Side-chain changes in a minibinder against a DUF86 protein

A methionine stands out on the target, a greasy side chain on a helix in a site rich in arginines. The target is a DUF86 domain-containing protein from Comamonadaceae, possibly a single domain of it, and the binder has 64 residues. All the structures and outcomes here are predicted by computer, and none is measured.

Target sequence: MNELLEHPDELQRMHAVATPAARLRVIKQRLAGTHGETGSTRLVTVVSAVEALARSLVVHSAGRPSSTAEMRHRQFRTSGPVELVEEVLRLRGAKSGLEHFDRDAWELFEVATRYRDLIVHECTSIGPDRHPHLIAATEAVLRGLVELAGLEARPKAVG

Starting binder: SEWRRRARRMILQALKMAFEEIVKIFARMVKSSGDGGVSESDLTKFRDFITEAEFLIKELKALQ

Predicted starting complex, target first:
């Protein structure tokens, strides 16, 4: 029982100090584990992947001491995925999300984050015909973050 | 622009947080000086949060 009570805090601290590359490795494992899942489960996982990577990129941005990362993690702990991606773009001198990404993909990503919140907080579902578009747009944002951060030399060149 | 206003708010929030850490570490260093001296860990953290604050001030100036 004590271990269950302590593990969430320890896990949160581990993610606060983990580098973006380390976070991406865990994210890829989670994305592979939801391959072939229902649309809602996959949608939640992909939106959460963008959120987790964006938070790590904000927390571990260049020019700042690694020892102050925990403070930055506290600042952004409750920030949503859209806000986090916008902050990554700002810190790296890129344009807004609407300008940096394909406009349609960005707008669908924004919608995807709202549906993720509804699925999680209202225990609701959306129709299966909406999932592929939302998932695809969110995956495009994820790829854009990976590319912007230089975390892969070539995106998905080999399986 | 709205983008600049949001960025400014976030930077000022971060500056406030950095200042709070600096004050907390300073208080710990003052207390430790009475026991066995100021730890190297606290001196390093103190300097690192000053560096963080300097980064944030540069970011704020860039938005003006």
């Amino acid at each position: 029982m004590n271990e269950l009570l302590e593990h969430p805090d320890e896990l949160q601290r581990m993610h606060a100090v983990a580098t973006p590359a380390a976070r991406l490795r865990v994210i890829k494992q989670r994305l592979a584990g939801t391959h072939g899942e229902t649309g809602s489960t996959r949608l939640v996982t992909v939106v959460s992947a963008v959120e987790a990577l964006a938070r790590s990129l904000v927390v571990h941005s260049a020019g700042r001491p690694s020892s102050t990362a925990e403070m930055r993690h506290r600042q952004f702990r409750t920030s949503g995925p859209v806000e986090l991606v916008e902050e990554v773009l700002r810190l790296r001198g890129a344009k807004s999300g609407l300008e940096h990404f394909d406009r349609d993909a960005w707008e669908l990503f924004e919608v995807a984050t709202r549906y993720r919140d509804l699925i999680v907080h209202e225990c609701t579902s959306i129709g299966p015909d909406r999932h592929p578009h939302l998932i695809a747009a969110t995956e495009a944002v994820l790829r854009g973050l990976v590319e912007l951060a230089g975390l892969e030399a070539r995106p998905k060149a080999v399986g | 622009s709205e983008w600049r206003r949001r960025a400014r708010r976030m930077i000022l929030q971060a500056l406030k947080m950095a200042f709070e850490e600096i004050v907390k570490i300073f208080a710990r260093m003052v207390k430790s000086s009475g026991d066995g001296g100021v730890s190297e860990s606290d001196l390093t953290k103190f300097r690192d949060f000053i560096t963080e604050a300097e980064f944030l001030i540069k970011e704020l100036k860039a938005l003006q």

That methionine is the target's M71, and both binder helices reach it. From helix 1, M17 and A18 lie against it, while M10 and Q13 hydrogen-bond to the target's Q75, E21 pairs with its R74, and W3 rests on its R90. From helix 2, F49 and E52 cover the target's T68 and M71, and E52 and E59 form salt bridges to its arginines. Each step changes the best design so far, the baseline, and is compared with it.

1. Binder K58→A, in helix 2, ranks better and becomes the baseline. Neither side chain holds a steady contact with the target, so the effect is presumably indirect. Binder W3 now reaches the target's S96, and E52 and E59 gain packing and a salt bridge, respectively, with its R64, while binder M10 leaves the target's E87. Alanine favors a helix, and removing a positive charge beside E59 may free that glutamate for the target.

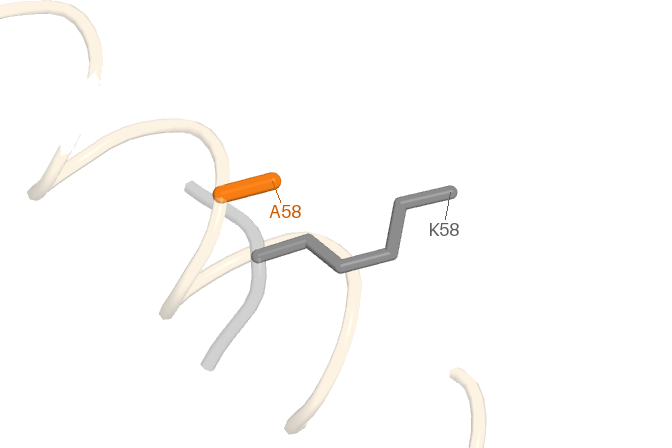
K58→A, with no target residue near enough to draw; close-ups show the old side chain in gray, the new in orange and target residues in blue. Only one of the repeated predictions is pictured each time, with dashes for its possible hydrogen bonds; the text counts only contacts that most of the models share.

2. With E52→L in helix 2, the modelled interface deteriorates. Leucine still lies against the target's R64, T68 and M71, but it cannot keep the glutamate's salt bridges to R64 and R72 or its hydrogen bond to T68. Packing alone seems a poor substitute for a carboxylate between these arginines, and E52 stays.

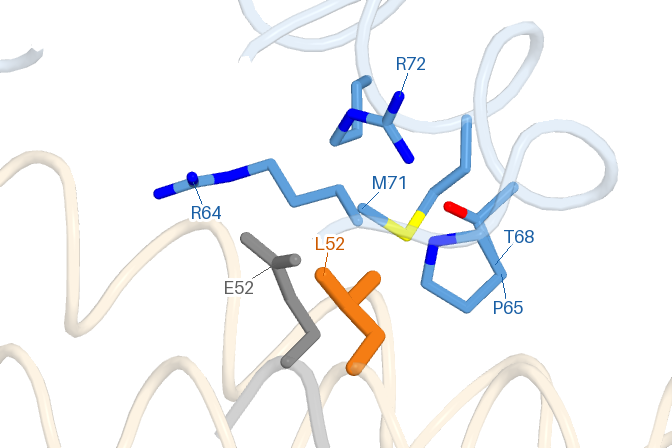
E52→L with target R64, P65, T68, M71 and R72.

3. Q13→Y, in helix 1, ranks far worse. Tyrosine touches the target's Q75 but loses the hydrogen bond the glutamine makes to it. The binder also shifts, taking its A7 off the target's R90 and loosening the hold of its E52 and E59 on R64. A rigid ring probably cannot put its hydroxyl where the amide sits. The change is dropped.

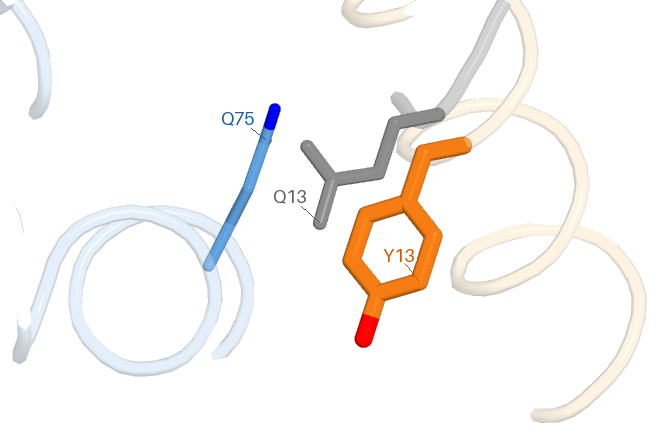
Q13→Y beside target Q75.

4. Together, M10→I and E52→P rank far worse, and the model cannot place the binder reliably. In the baseline, M10 lies on the target's F76, with a backbone-mediated hydrogen bond to Q75. Isoleucine branches close to the backbone and may fit less well there, while proline removes E52's charge and is likely to distort helix 2. Either could be responsible, and neither is kept.

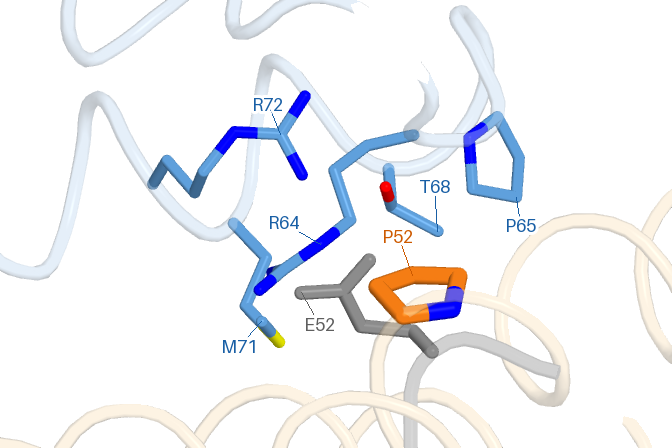
E52→P, with the variant laid onto the earlier pose, near target R64, P65, T68, M71 and R72.

5. The modelled interface deteriorates sharply with A7→Q and F49→N, leaving no trustworthy pose. Binder A7 sits against the target's R90, where glutamine needs more room. Binder F49 covers the target's T68 and M71, a job for which a small polar amide seems ill suited. The effects cannot be separated, and the baseline stands.

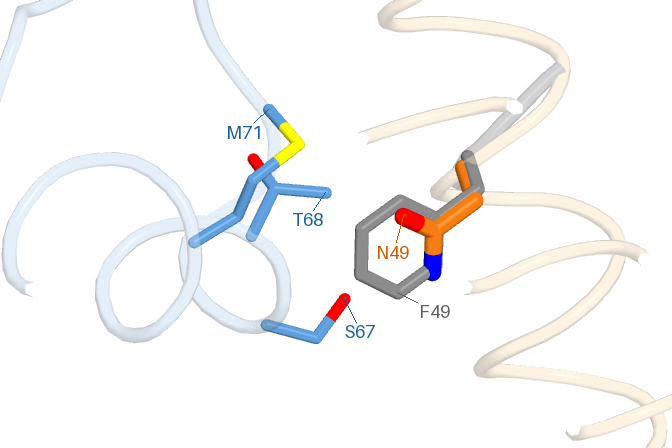
F49→N with target S67, T68 and M71.

6. A7→S, in helix 1, ranks better and is carried forward. Serine rests against the target's R90 just as alanine does, and binder W3 extends its contact to the target's K95. A small polar group is a plausible neighbor for an arginine, but no new hydrogen bond appears, so the contacts explain the gain only partly.

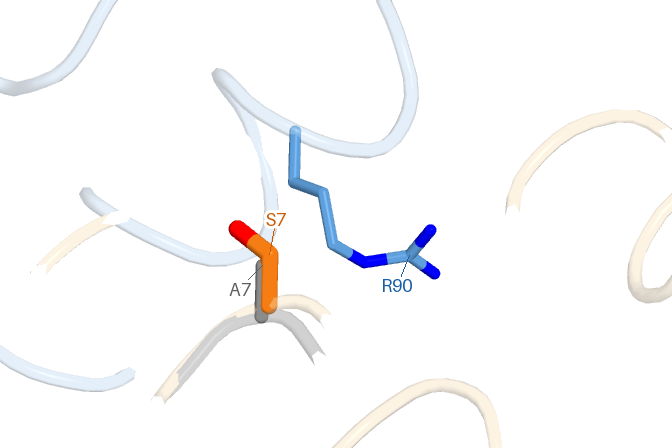
A7→S beside target R90.

7. R6→K, one position earlier, ranks worse. The arginine lies along the target's E86 and forms a salt bridge with E87, whereas lysine holds no lasting contact. Binder W3 picks up a hydrogen bond to E86, but S7 comes away from the target's R90. Positive charge alone is evidently not enough; arginine's reach and broad guanidinium group probably matter. R6 is retained.

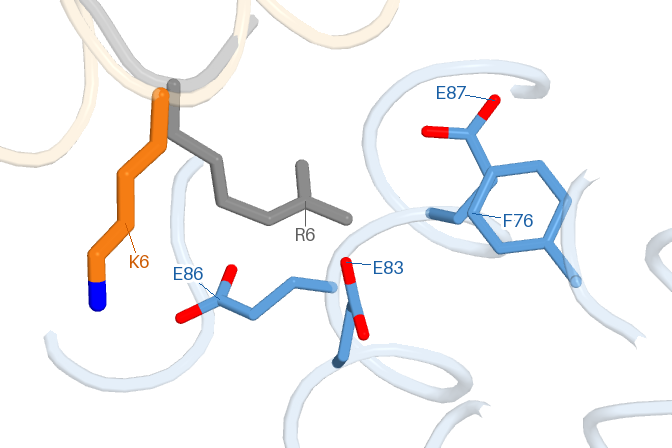
R6→K with target F76, E83, E86 and E87.

8. Combining M10→F with Q13→L ranks far worse, and the binder has no dependable placement. Both helix 1 positions engage the target's Q75 in the baseline. Leucine cannot supply Q13's hydrogen bond, the one also lost in step 3, and phenylalanine may be too stiff to settle against the target's F76 as methionine does. Both are discarded, with their shares of the loss unknown.

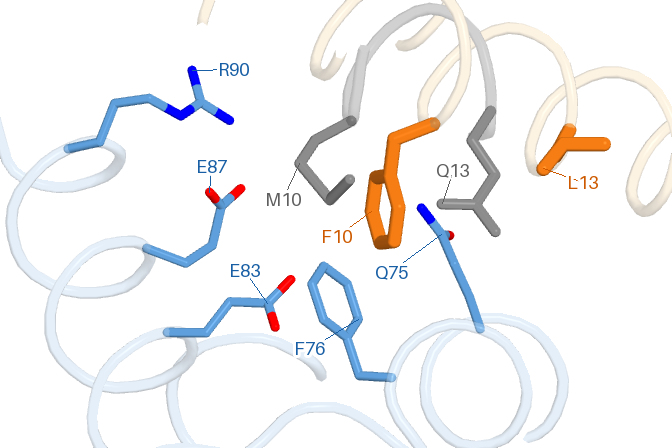
M10→F and Q13→L with target Q75, F76, E83, E87 and R90.

9. A14→Q with F49→L also ranks far worse, with no reliable model of the complex. Binder A14 only grazes the target's M71 and Q75, so a longer side chain might either fill a gap or crowd them. Leucine keeps position 49 hydrophobic but offers the target's T68 and M71 less surface than the ring. The pair does not tell us which matters, and the baseline is unchanged.

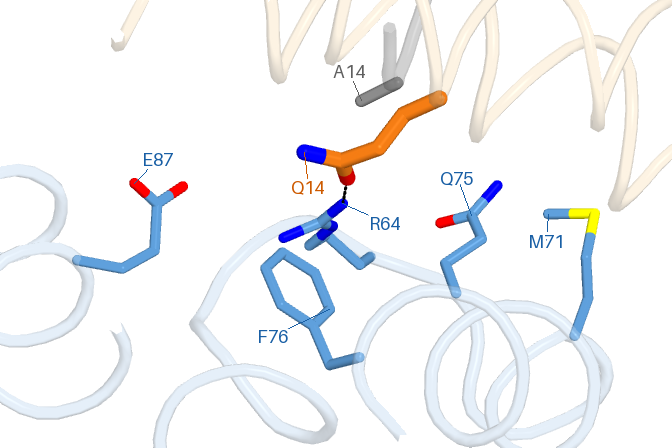
A14→Q with target R64, M71, Q75, F76 and E87.

10. On its own, I11→F makes the modelled interface deteriorate severely, to the point that the pose is uncertain. The isoleucine, in helix 1, leans on the target's R90. An aromatic ring can stack well on an arginine, but here there is probably no room for one. I11 stays.

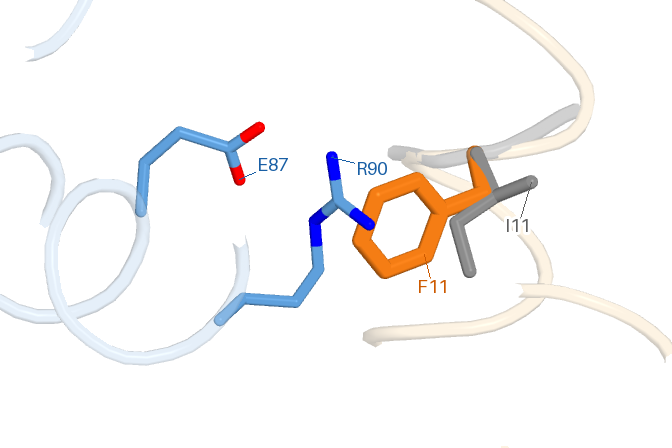
I11→F, with the variant laid onto the earlier pose, near target E87 and R90.

11. W3→E, near the start of helix 1, ranks far worse and is rejected. The tryptophan spreads over the target's E86, R90, K95 and S96; glutamate keeps no steady hold on them, despite the positive charges on offer. Binder S7 and I11 also leave R90, and M10 loses its hydrogen bond to Q75, with some new packing elsewhere failing to compensate. The broad indole appears to anchor this end of the helix.

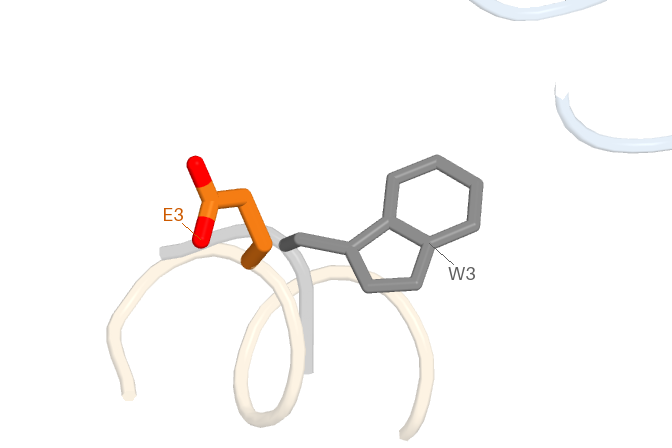
W3→E, with the old binder laid onto the new pose and no target residue near enough to draw.

12. A14→Y, in helix 1, ranks far worse, and the model no longer settles on a credible pose. The alanine's faint contact with the target's M71 and Q75 might look like an invitation to add bulk. With step 9, though, this suggests that it is small because the surfaces pass close together. Alanine remains.

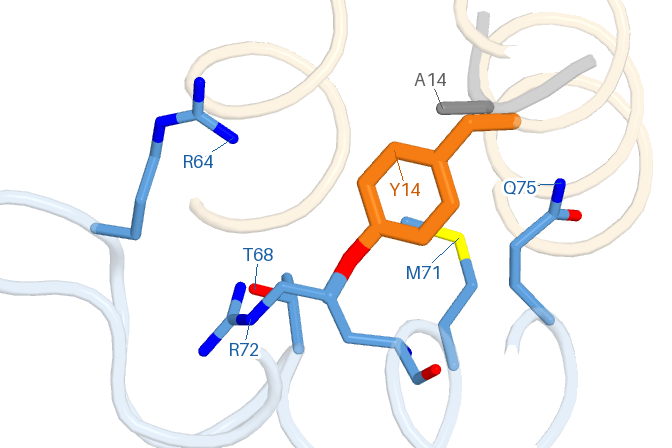
A14→Y with target R64, T68, M71, R72 and Q75.

13. With I11→W and D48→W, the modelled interface deteriorates badly and the binder's position is unresolved. Tryptophan puts an even larger ring than that of step 10 beside the target's R90. In helix 2, it replaces an aspartate that touches the target's P65 and hydrogen-bonds to S67. Crowding at position 11 could be enough, so this says little about D48. Neither change is kept.

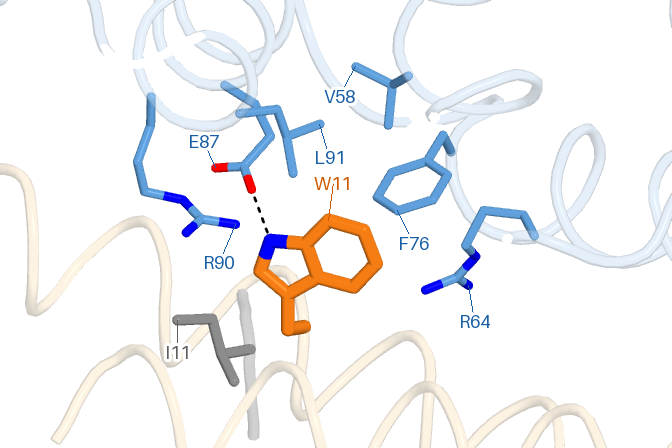
I11→W with target V58, R64, F76, E87, R90 and L91.

14. F49→E and E52→M, both in helix 2, rank far worse and give no convincing pose. A charge replaces the ring lying on the target's T68 and M71, and a neutral chain replaces the partner of its R64 and R72. Each chemistry looks mismatched, although their costs cannot be told apart. The baseline holds.

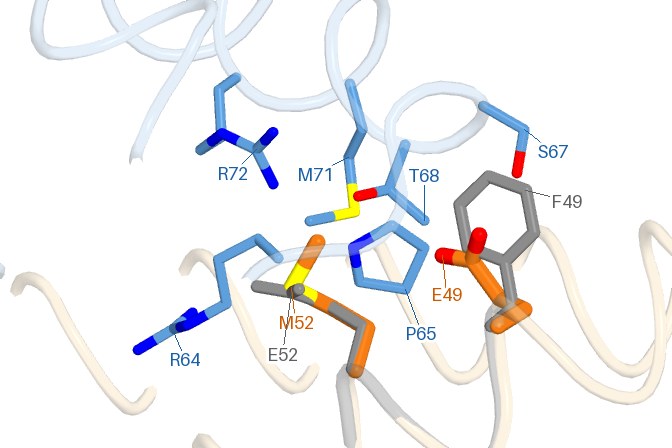
F49→E and E52→M, with the variant laid onto the earlier pose, near target R64, P65, S67, T68, M71 and R72.

15. The helix 1 pair W3→R and Q13→E ranks far worse and is set aside. The new arginine forms a salt bridge with the target's E86 and touches S96, but gives up the tryptophan's contact with R90 and K95. Glutamate stays against the target's Q75 without the hydrogen bond, perhaps because it lacks the amide's donor. Binder R6 gains a salt bridge to the target's E83, yet the new ion pairs apparently do not repay the losses.

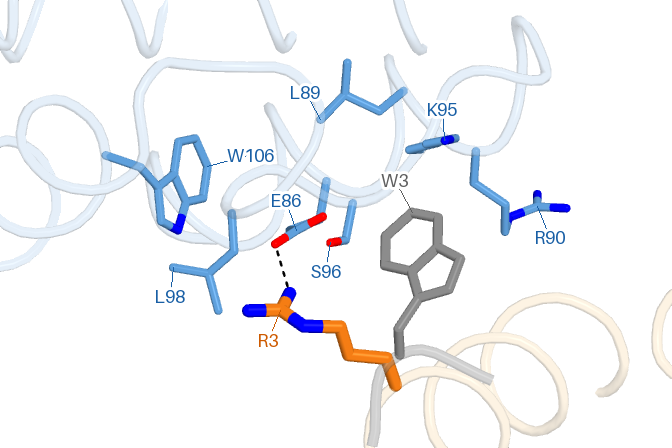
W3→R with target E86, L89, R90, K95, S96, L98 and W106.

16. E21→L, in helix 1, ranks about the same and is not adopted. The salt bridge to the target's R74 disappears, and leucine meets the target's V111 with the binder in a different pose. Because the arrangement itself differs, the tie does not show that the salt bridge is dispensable in the baseline's pose.

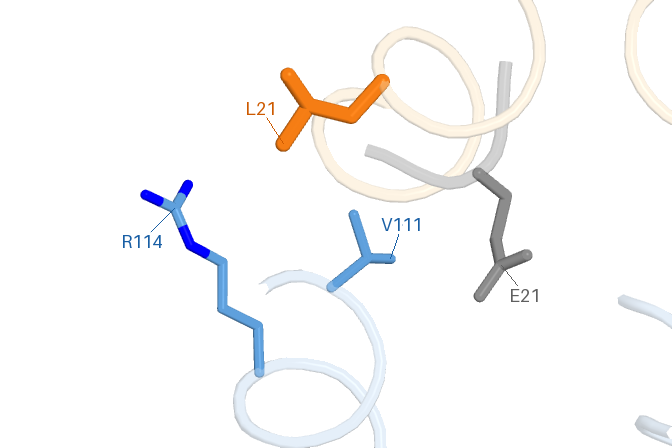
E21→L, with the old binder laid onto the new pose, near target V111 and R114.

17. The modelled interface improves with F26→Y and F55→I, and both enter the baseline. Position 26, in helix 1, has no steady target contact with either ring. In helix 2, isoleucine takes over the phenylalanine's place against the target's R64. Binder A18 loses touch with the target's M71, and E52 packs less against R64 while keeping the salt bridge. The contacts do not explain the gain, and neither change can be credited alone.

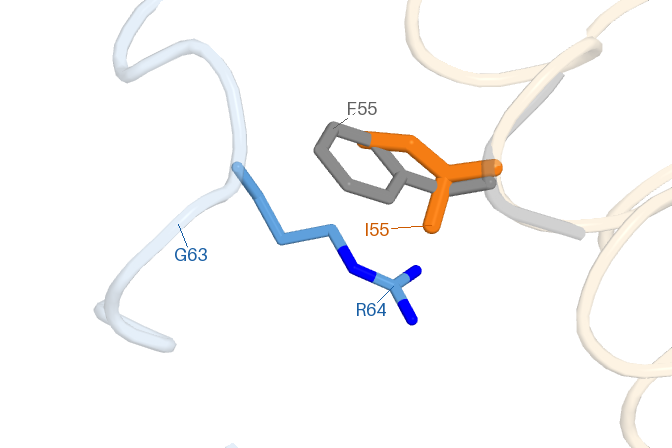
F55→I with target G63 and R64.

18. T51→I, in helix 2, leaves the ranking essentially level, so threonine stays. Both β-branched side chains rest on the target's P65, and nothing else moves in or out of contact. This spot seems to need neither the hydroxyl nor extra hydrophobic surface.

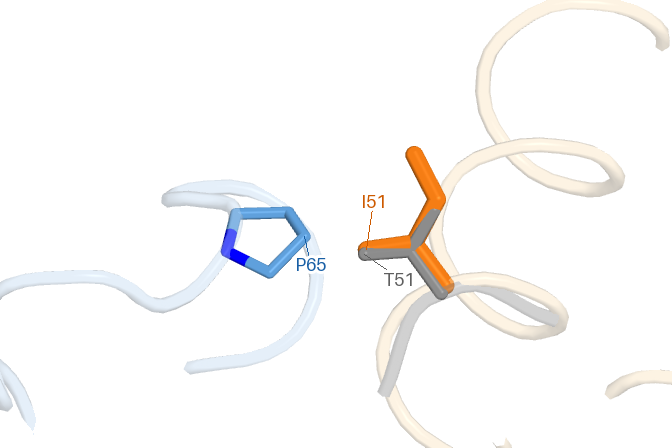
T51→I beside target P65.

19. I55→L with L56→A, in helix 2, ranks worse and is not carried forward. Leucine at 55 still lies on the target's R64, but alanine at 56 loses a glancing contact with it, and binder D48 no longer packs against the target's S67. Trimming L56 may loosen the helix, or the branching at 55 may matter; the pair cannot distinguish these.

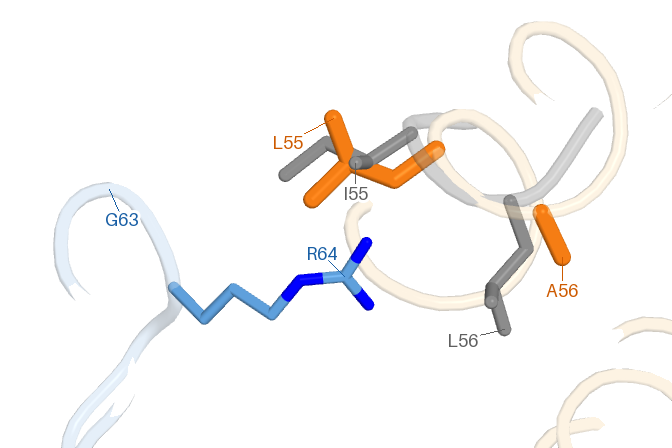
I55→L and L56→A with target G63 and R64.

The best design overall is the one from step 17, carrying A7→S, F26→Y, F55→I and K58→A. It ranks far better than the start, and its interface is predicted with confidence.

Final binder: SEWRRRSRRMILQALKMAFEEIVKIYARMVKSSGDGGVSESDLTKFRDFITEAEILIAELKALQ

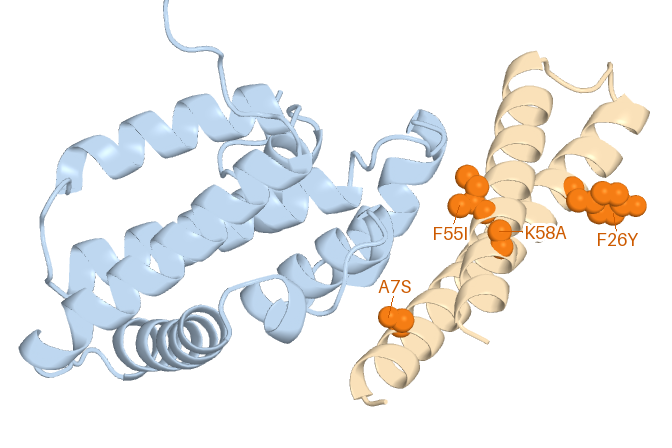
The whole final complex, with the target in pale blue, the binder in pale orange and side chains that differ from the start as orange spheres.

For this target, the predictions favor a broad aromatic at binder position 3, spread over the target's E86, L89, R90, K95 and S96, and arginine rather than lysine at 6, facing its E83, E86 and E87. Beside the target's R90, they favor a small serine at 7 and isoleucine at 11. Around its Q75, they favor a hydrogen-bonding glutamine at 13 and a small residue at 14. On helix 2, position 52 calls for a carboxylate between the target's R64 and R72, with binder E59 bridging R64 and R90 nearby.

The best model also uses binder M10 on the target's F76, F49 on its T68 and M71, D48 at its S67 and I55 on its R64, though these are changed only in pairs. Binder M17, lying over the target's M71, R74 and Q75, is untested, and the value of E21's salt bridge to R74 is unsettled. Position 51 accepts threonine or isoleucine, and alanine is preferred to lysine at 58.

The predictions argue against large rings at 11, 13 and 14, against replacing the tryptophan at 3 with a charge, and against trading the salt bridges at 52 for hydrophobic contact. The modelled gains come from modest changes that leave these anchors in place.